The binder covers a mostly helical face of its target, where greasy leucine, isoleucine and alanine side chains lie beside charged arginines and glutamates. A loop carrying a tyrosine and a proline borders this face, and the flexible start of the target chain lies close by. The target is a YbaB/EbfC-family DNA-binding protein from Pseudonocardia thermophila, and the binder is an antibody Fv with a heavy chain (HC) and a light chain (LC). Every structure and every verdict here comes from computation, not from a binding experiment.

Target sequence: MRRPVAGSAPDAPWTVDELAAAVRERLPEATGVVADRTGTGLVVELAEAEGREARWRLTFPGMLAGLGGEPLTAAALIVRANVQEWCEVRDRYPDGLPGMTVRWFG

Starting design: VH: DVQLVESGGGLVQPGGSRKLSCAASGFTFDDEYMHWVRQAPEKGLEWVAYISWDGKIKYYADTVKGRFTISRDNPKNTLFLQMTSLRSEDTAMYYCARDLILGGLSLGALDVWGAGTTVTVSS VL: DIQLTQSPASLAVSLGQRVTISCRASESVIKYGLDLLQWYQQKPGQPPKLLIYAASILHSGVPARFSGSGSGTDFSLNIHPVEEDDIAMYFCQQGKSDTVTFGGGTKLEIK

Residues are numbered sequentially along each chain. In the starting design, the third heavy-chain loop lies over target Ile78, Asn82 and Glu85, while the first light-chain loop covers Leu77, Ala81, Gln84 and Glu88. The other heavy-chain loops reach Arg2, Tyr93 and Pro98. This design is the first current lead.

## Trial 1: LC positions 33 and 34

Two neighboring mutations are made together: LC glycine 33 to methionine and LC leucine 34 to methionine. Gly33 lightly touches target Leu77 and Arg80, while Leu34 rests against Leu77 and Ala81. The pair is predicted to be damaging, and the current lead stays. Neither methionine has a reliable modelled position. Two long, flexible side chains may be too bulky for this spot, though the trial cannot separate them.

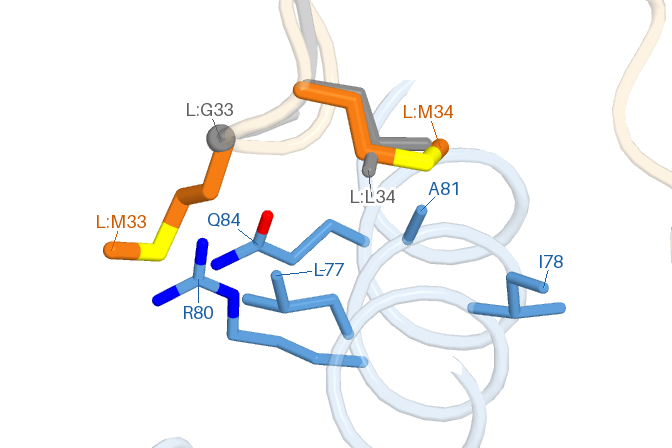
LC glycine 33 to methionine and leucine 34 to methionine, old side chains gray and new ones orange, laid onto the earlier pose near target Leu77, Arg80 and Ala81 in blue. Only one of the repeated predictions is pictured each time, with dashes for its possible hydrogen bonds; the text follows the consensus of the predictions, so the two can differ.

## Trial 2: HC position 54

The mutation is HC aspartate 54 to lysine. The aspartate, in the second heavy-chain loop, hydrogen-bonds to target Tyr93. The change is computed to be unfavorable, so the aspartate is kept. The lysine has no dependable placement against the target. Swapping a negative charge for a positive one probably disrupts the polar contact with Tyr93.

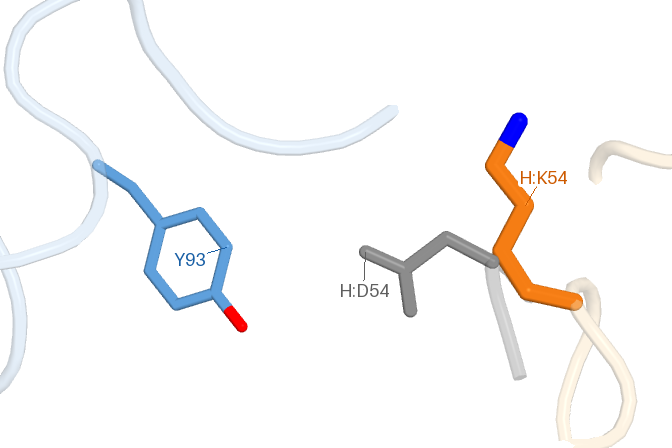
HC aspartate 54 to lysine, beside target Tyr93.

## Trial 3: HC position 56

Here HC lysine 56 becomes methionine. The lysine makes only a glancing contact with target Tyr93. The mutation is tolerated in the prediction, with no real change, and is not carried forward. Methionine touches Tyr93 just as lightly, and HC Trp53 now also meets Leu97. The lysine's charge seems to matter little here.

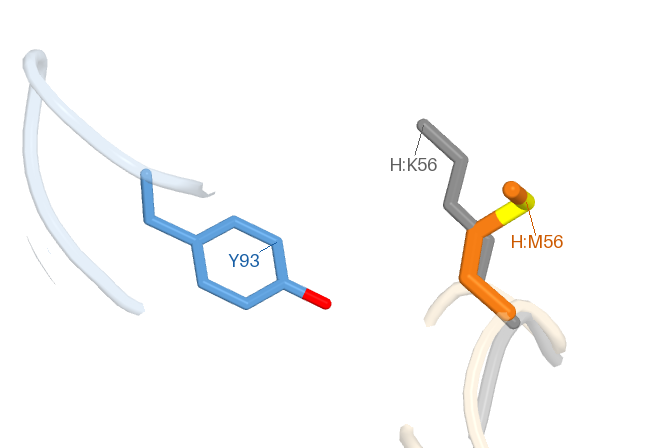
HC lysine 56 to methionine, beside target Tyr93.

## Trial 4: HC positions 32 and 98, LC positions 32 and 34

Four mutations are combined: HC glutamate 32 to aspartate, HC arginine 98 to phenylalanine, LC tyrosine 32 to isoleucine and LC leucine 34 to arginine. HC Glu32 grazes target Arg2, and HC Arg98 has no lasting contact. LC Tyr32 lies against Ala81, Gln84, Glu85 and Glu88, with a hydrogen bond to Glu88; LC Leu34 covers Leu77 and Ala81. The set is disfavored by the calculation, and the lead is unchanged. None of the four new residues is placed with confidence. Isoleucine cannot replace tyrosine's hydrogen bond, and arginine brings charge to a greasy patch, but the blame cannot be divided.

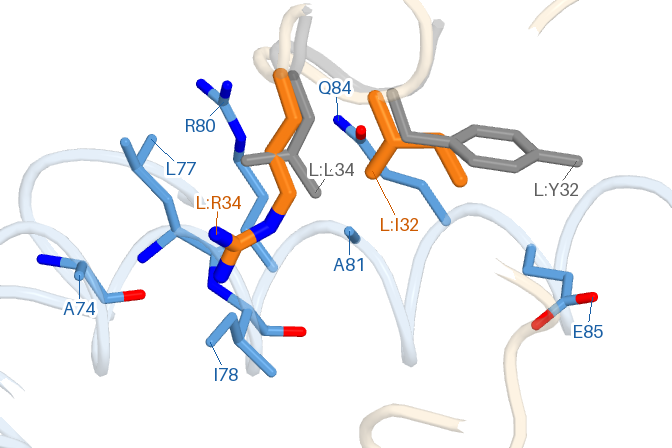
LC tyrosine 32 to isoleucine and leucine 34 to arginine, laid onto the earlier pose near target Leu77, Ala81, Gln84 and Glu85.

## Trial 5: HC position 33

HC tyrosine 33, which lies against target Arg2, is changed to phenylalanine. The predicted effect is negative, and tyrosine remains. The new ring has no trustworthy position. The mutation removes only a hydroxyl group, so a purely greasy ring may suit the surroundings of charged Arg2 poorly.

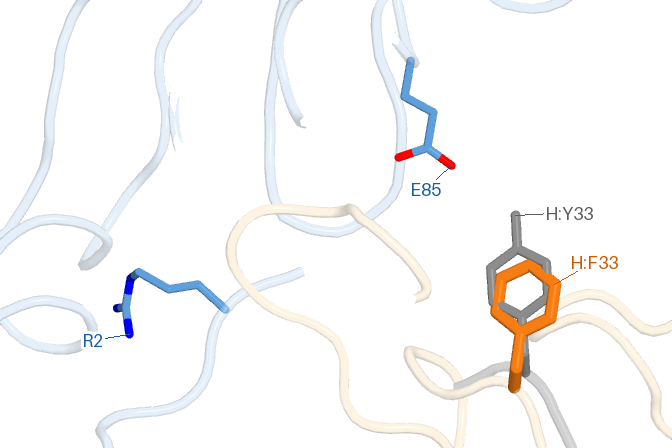
HC tyrosine 33 to phenylalanine, near target Arg2 and Glu85.

## Trial 6: HC positions 32, 54, 102 and 111

This trial joins HC glutamate 32 to aspartate, aspartate 54 to serine, leucine 102 to arginine and aspartate 111 to glycine. Glu32 skims target Arg2, Asp54 hydrogen-bonds to Tyr93, and Asp111 has no stable contact. Leu102 sits against Ile78, and its backbone hydrogen-bonds to Asn82. The combination comes out behind in the prediction and is dropped. All four replacements lack a settled pose. Arginine's charge is a likely mismatch for greasy Ile78, although the other three changes may contribute.

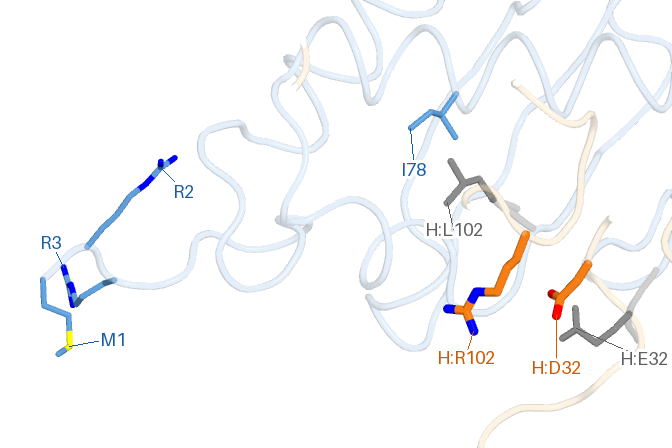
HC leucine 102 to arginine and glutamate 32 to aspartate, near target Arg2, Arg3 and Ile78.

## Trial 7: HC positions 31 and 102

HC aspartate 31 becomes histidine and HC leucine 102 becomes glycine. Asp31 lies against target Arg2 and hydrogen-bonds to it through its backbone; Leu102 has the Ile78 and Asn82 contacts just described. The double mutation is predicted to be damaging, so the lead stands. Neither new residue is confidently located. Glycine has no side chain to cover Ile78, and histidine gives up a negative charge near Arg2; either loss could matter.

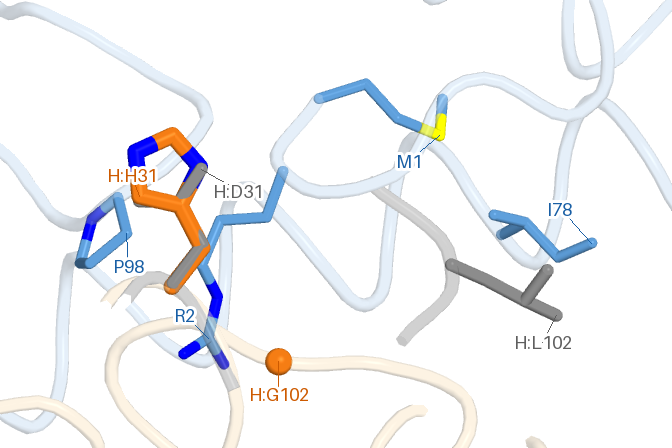
HC leucine 102 to glycine and aspartate 31 to histidine, laid onto the earlier pose near target Arg2, Ile78 and Pro98.

## Trial 8: LC position 32

LC tyrosine 32, with its broad contact and its hydrogen bond to target Glu88, is changed to asparagine. The calculation finds the two designs about level, and tyrosine is retained. Asparagine still meets Ala81 and Gln84 and hydrogen-bonds to Glu85. LC Lys31 also forms a salt bridge with Glu85, and HC Trp53 reaches Leu97. A smaller polar residue can apparently still serve this acidic edge.

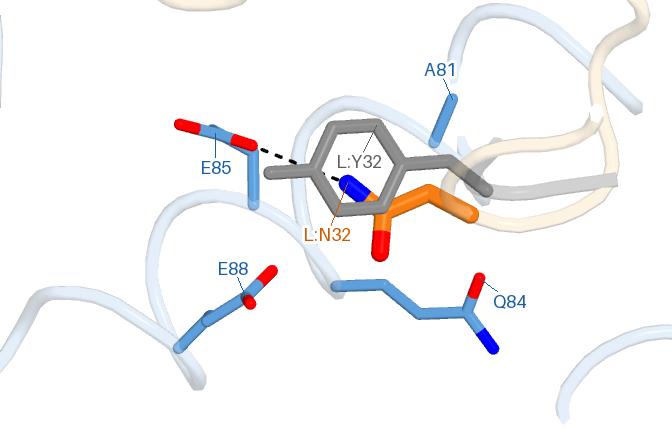
LC tyrosine 32 to asparagine, near target Ala81, Gln84, Glu85 and Glu88.

## Trial 9: HC position 100

The mutation is HC leucine 100 to glycine, in the third heavy-chain loop. The leucine has no steady contact with the target. Even so, the change is computed to be unfavorable, and the leucine stays. The glycine's pose is uncertain. The contacts do not explain the result; losing a large greasy side chain may disturb the loop itself.

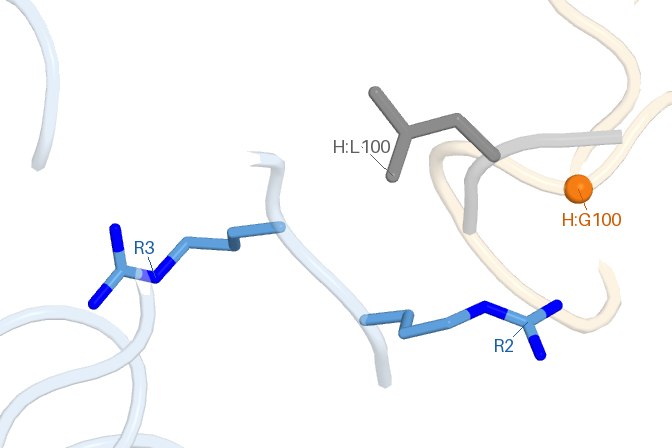
HC leucine 100 to glycine, near target Arg2 and Arg3.

## Trial 10: HC positions 33, 101 and 103, LC position 34

Four mutations arrive together: HC tyrosine 33 to glycine, HC isoleucine 101 to leucine, HC glycine 103 to serine and LC leucine 34 to phenylalanine. Tyr33 and Ile101 both lie against target Arg2, Gly103 brushes several residues including Met63 and Asn82, and LC Leu34 covers Leu77 and Ala81. The set is predicted to be neutral overall, and the lead does not change. The binder shifts in the model: Gly33 loses steady contact, Leu101 and Ser103 touch only lightly, and the backbone hydrogen bonds from HC Leu102 and Gly104 to Asn82 disappear. LC Phe34 adds Ile78 to its greasy contacts, which may offset some of the losses.

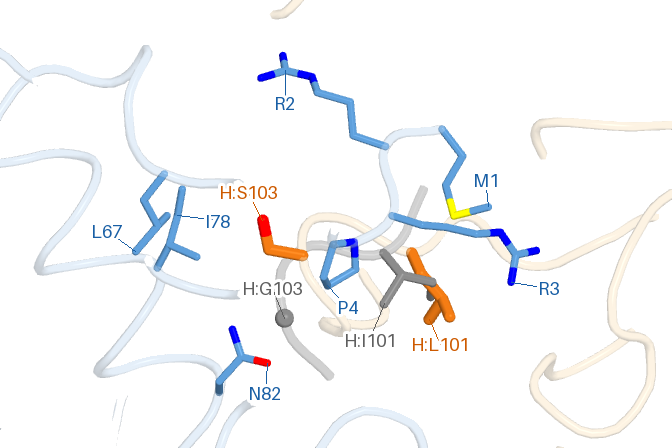
HC glycine 103 to serine and isoleucine 101 to leucine, near target Arg2, Ile78 and Asn82.

## Trial 11: HC position 102

HC leucine 102 is changed to isoleucine, a side chain of equal size but different shape. The leucine rests on target Ile78, with its backbone hydrogen-bonded to Asn82. The mutation is predicted to be advantageous, and isoleucine 102 joins the current lead. Both contacts persist, so they do not account for the gain; isoleucine's shape may simply fit better.

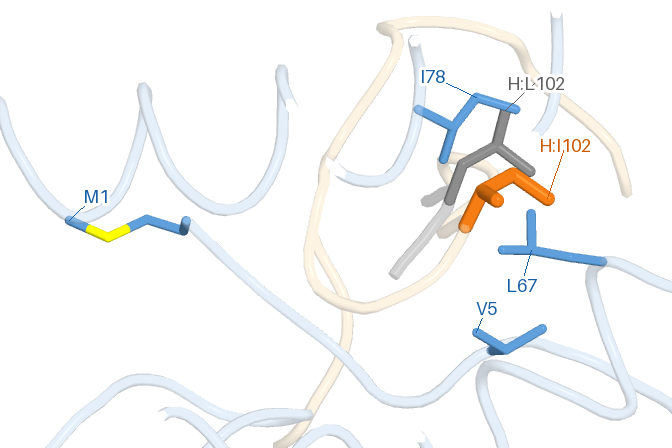
HC leucine 102 to isoleucine, near target Leu67 and Ile78.

## Trial 12: HC position 105

HC leucine 105 becomes aspartate. The leucine lies against target Ala81, Asn82 and Glu85, and its backbone hydrogen-bonds to Asn82. The calculation strongly disfavors the change, and leucine is kept. The aspartate has no credible position at the interface. A negative charge in place of a greasy side chain, close to negative Glu85, is a likely cause.

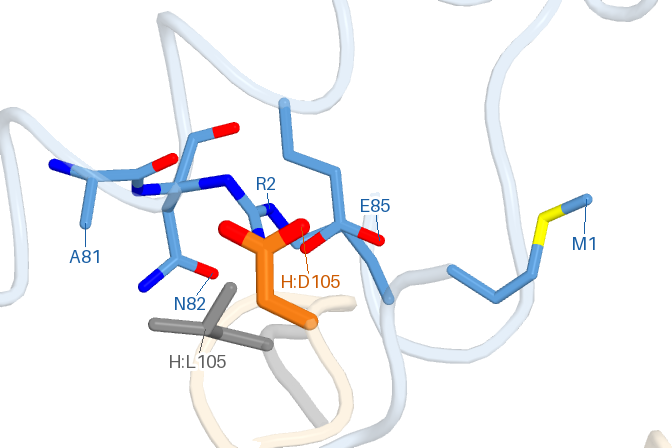
HC leucine 105 to aspartate, laid onto the earlier pose near target Ala81, Asn82 and Glu85.

## Trial 13: HC position 103, LC position 34

HC glycine 103 to proline is paired with LC leucine 34 to phenylalanine. Gly103 makes slight contact with target Arg3, Met63, Asn82 and Gly99; LC Leu34 rests on Leu77 and Ala81. The pair falls far behind in the prediction, leaving the lead as it was. Neither residue is reliably placed. Proline is bulkier and more rigid than glycine, which may not suit this loop, but the pairing leaves the cause open.

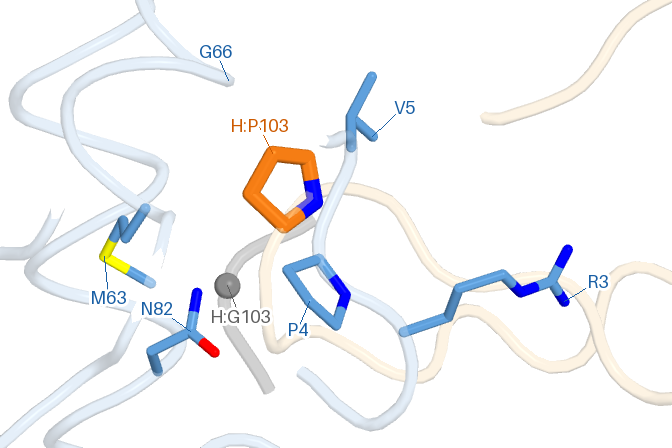
HC glycine 103 to proline, near target Arg3, Met63 and Asn82.

## Trial 14: HC position 33

HC tyrosine 33 is now changed to histidine. In the current lead, this tyrosine no longer holds a steady contact with the target. The mutation is computed to be highly favorable, and histidine 33 is carried forward. Histidine makes no steady contact either. Elsewhere, the backbone of HC Ser106 gains a hydrogen bond to target Glu85, while that of LC Tyr32 loses one to Arg80. These small exchanges do not explain so large a gain.

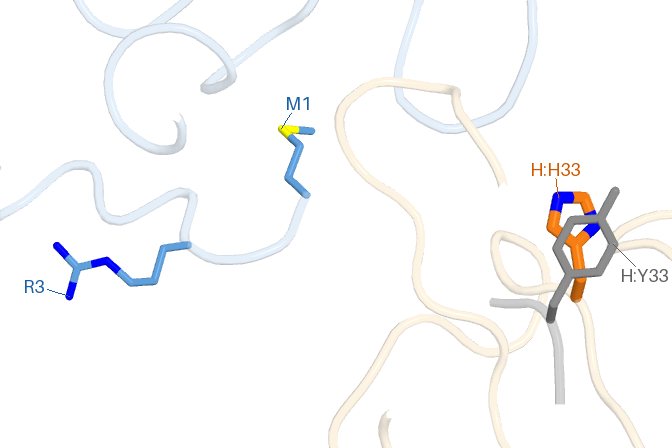
HC tyrosine 33 to histidine, near target Met1 and Arg3.

## Trial 15: HC positions 32 and 101

HC glutamate 32 becomes tyrosine and HC isoleucine 101 becomes lysine. Glu32 has no steady target contact, and Ile101 only grazes Arg2 and Pro98. The pair comes out ahead in the prediction, and both mutations enter the lead. Tyr32 still lacks a steady contact, whereas Lys101 settles against Pro98. Lysine's longer side chain may help it reach the proline, but the two effects are not separated.

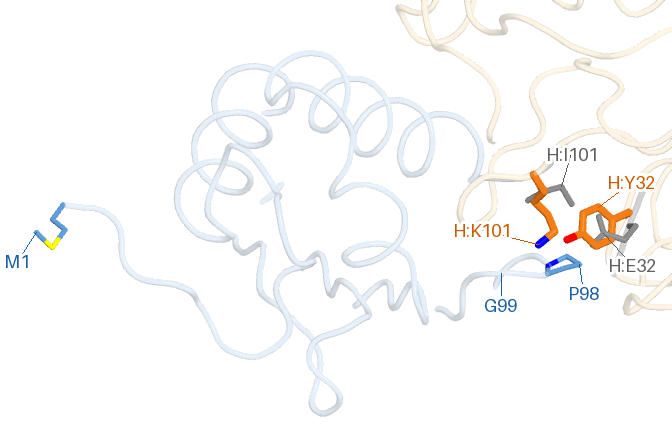
HC isoleucine 101 to lysine and glutamate 32 to tyrosine, near target Pro98 and Gly99.

## Trial 16: HC position 107, LC positions 30, 32 and 33

Four mutations are made: HC leucine 107 to methionine, LC isoleucine 30 to glutamate, LC tyrosine 32 to arginine and LC glycine 33 to glutamate. HC Leu107 and LC Ile30 have no steady contacts. LC Tyr32 lies along target Ala81, Gln84, Glu85 and Glu88, hydrogen-bonding to Glu88, and Gly33 brushes Leu77, Arg80 and Gln84. The set is favored by the calculation, and all four are adopted. Arg32 forms salt bridges with Glu85 and Glu88, while Glu33 pairs with Arg80 and rests on Leu77. HC Asp54 and Lys101 lose their contacts with Tyr93 and Pro98. The matched charges are a plausible source of the gain, though the trial does not isolate them.

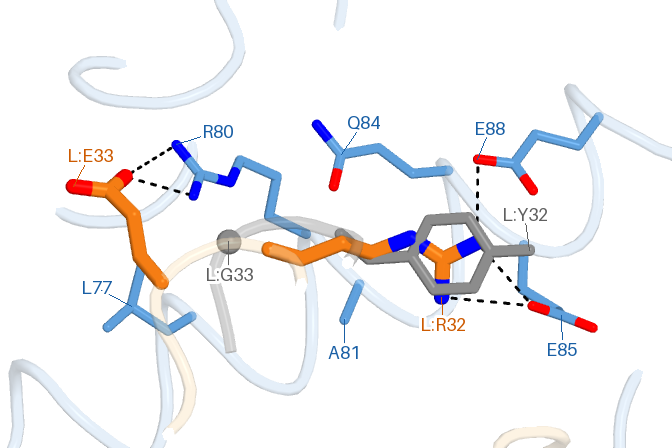
LC tyrosine 32 to arginine and glycine 33 to glutamate, near target Arg80, Glu85 and Glu88.

## Trial 17: HC position 103

HC glycine 103, which lightly touches target Phe60, Met63, Asn82, Pro98 and Gly99, is changed to methionine. The predicted effect is strongly negative, and glycine stays. Yet methionine gains contact with Phe60, Met63, Leu67 and Val79, as HC Ile102 trades Met63 for Leu67. The added contacts do not explain the loss; the larger side chain may crowd its neighbors.

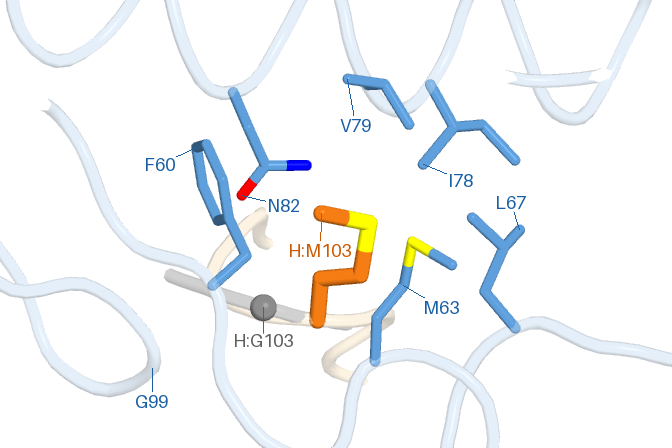
HC glycine 103 to methionine, near target Phe60, Met63, Leu67 and Val79.

## Trial 18: HC position 31

HC aspartate 31 becomes glycine. In the current lead, the aspartate lies against target Pro98. The mutation is predicted to be tolerated, with little net effect, and aspartate is retained. Glycine only grazes Pro98, while HC Met107 picks up Ile78. That new greasy contact may balance the lost one.

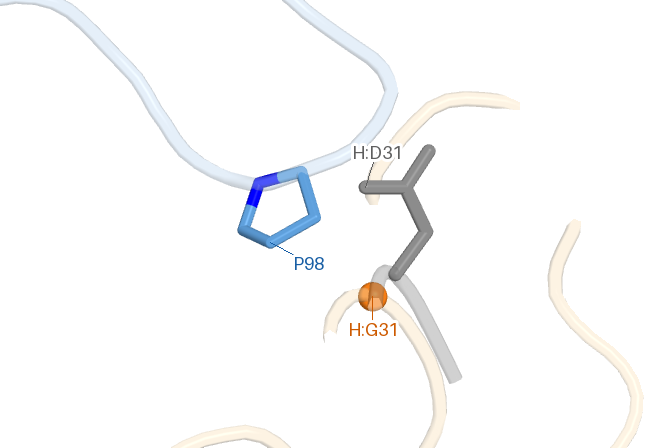
HC aspartate 31 to glycine, near target Pro98.

## What this target wants from a binder

The lead from trial 16 is the overall best, and it is predicted to be far better than the starting design. It carries tyrosine 32, histidine 33, lysine 101, isoleucine 102 and methionine 107 in HC, and glutamate 30, arginine 32 and glutamate 33 in LC.

Final design: VH: DVQLVESGGGLVQPGGSRKLSCAASGFTFDDYHMHWVRQAPEKGLEWVAYISWDGKIKYYADTVKGRFTISRDNPKNTLFLQMTSLRSEDTAMYYCARDLKIGGLSMGALDVWGAGTTVTVSS VL: DIQLTQSPASLAVSLGQRVTISCRASESVEKRELDLLQWYQQKPGQPPKLLIYAASILHSGVPARFSGSGSGTDFSLNIHPVEEDDIAMYFCQQGKSDTVTFGGGTKLEIK

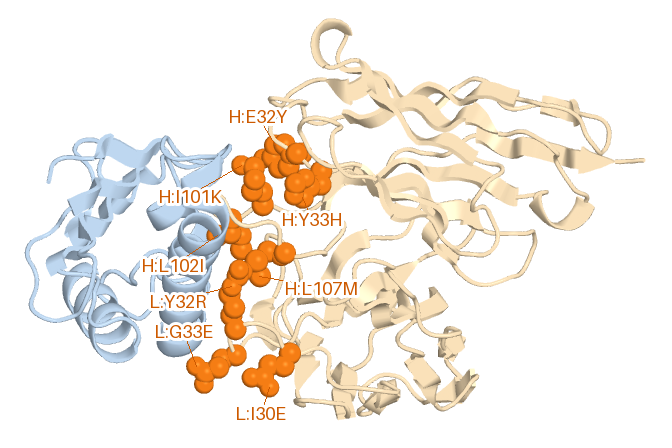
The whole final complex, with the target pale blue, the binder pale orange and the side chains that differ from the start shown as orange spheres.

The predictions favor a greasy center with matched charges at its edge. At HC 102, an aliphatic side chain suits target Met63 and Ile78, and isoleucine is preferred to leucine; arginine and glycine fare worse there, though only in combinations. HC 105 should stay greasy beside Ala81 and Glu85, since aspartate alone is strongly disfavored. LC 34 also faces a greasy patch, where leucine serves well; phenylalanine keeps similar contacts in one combination, but its own effect is unclear.

Around that center, LC 32 needs a polar or positive side chain for Glu85 and Glu88. Asparagine is tolerated, and arginine belongs to a favorable set. Glutamate at LC 33 can pair with Arg80, with the same caveat about shared credit. HC 103 is best left as glycine: methionine alone is strongly disfavored, while serine appears only in a neutral combination.

Some preferences are firmer than their explanations. Histidine at HC 33 is strongly favored over tyrosine without a steady contact of its own, and phenylalanine there is disfavored. HC 54 favors aspartate over lysine in the starting design, although its contact with Tyr93 later lapses. HC 31 and HC 56 look more forgiving, since single changes there have little predicted effect. The main things to avoid are misplaced charge in the greasy center and added bulk at HC 103.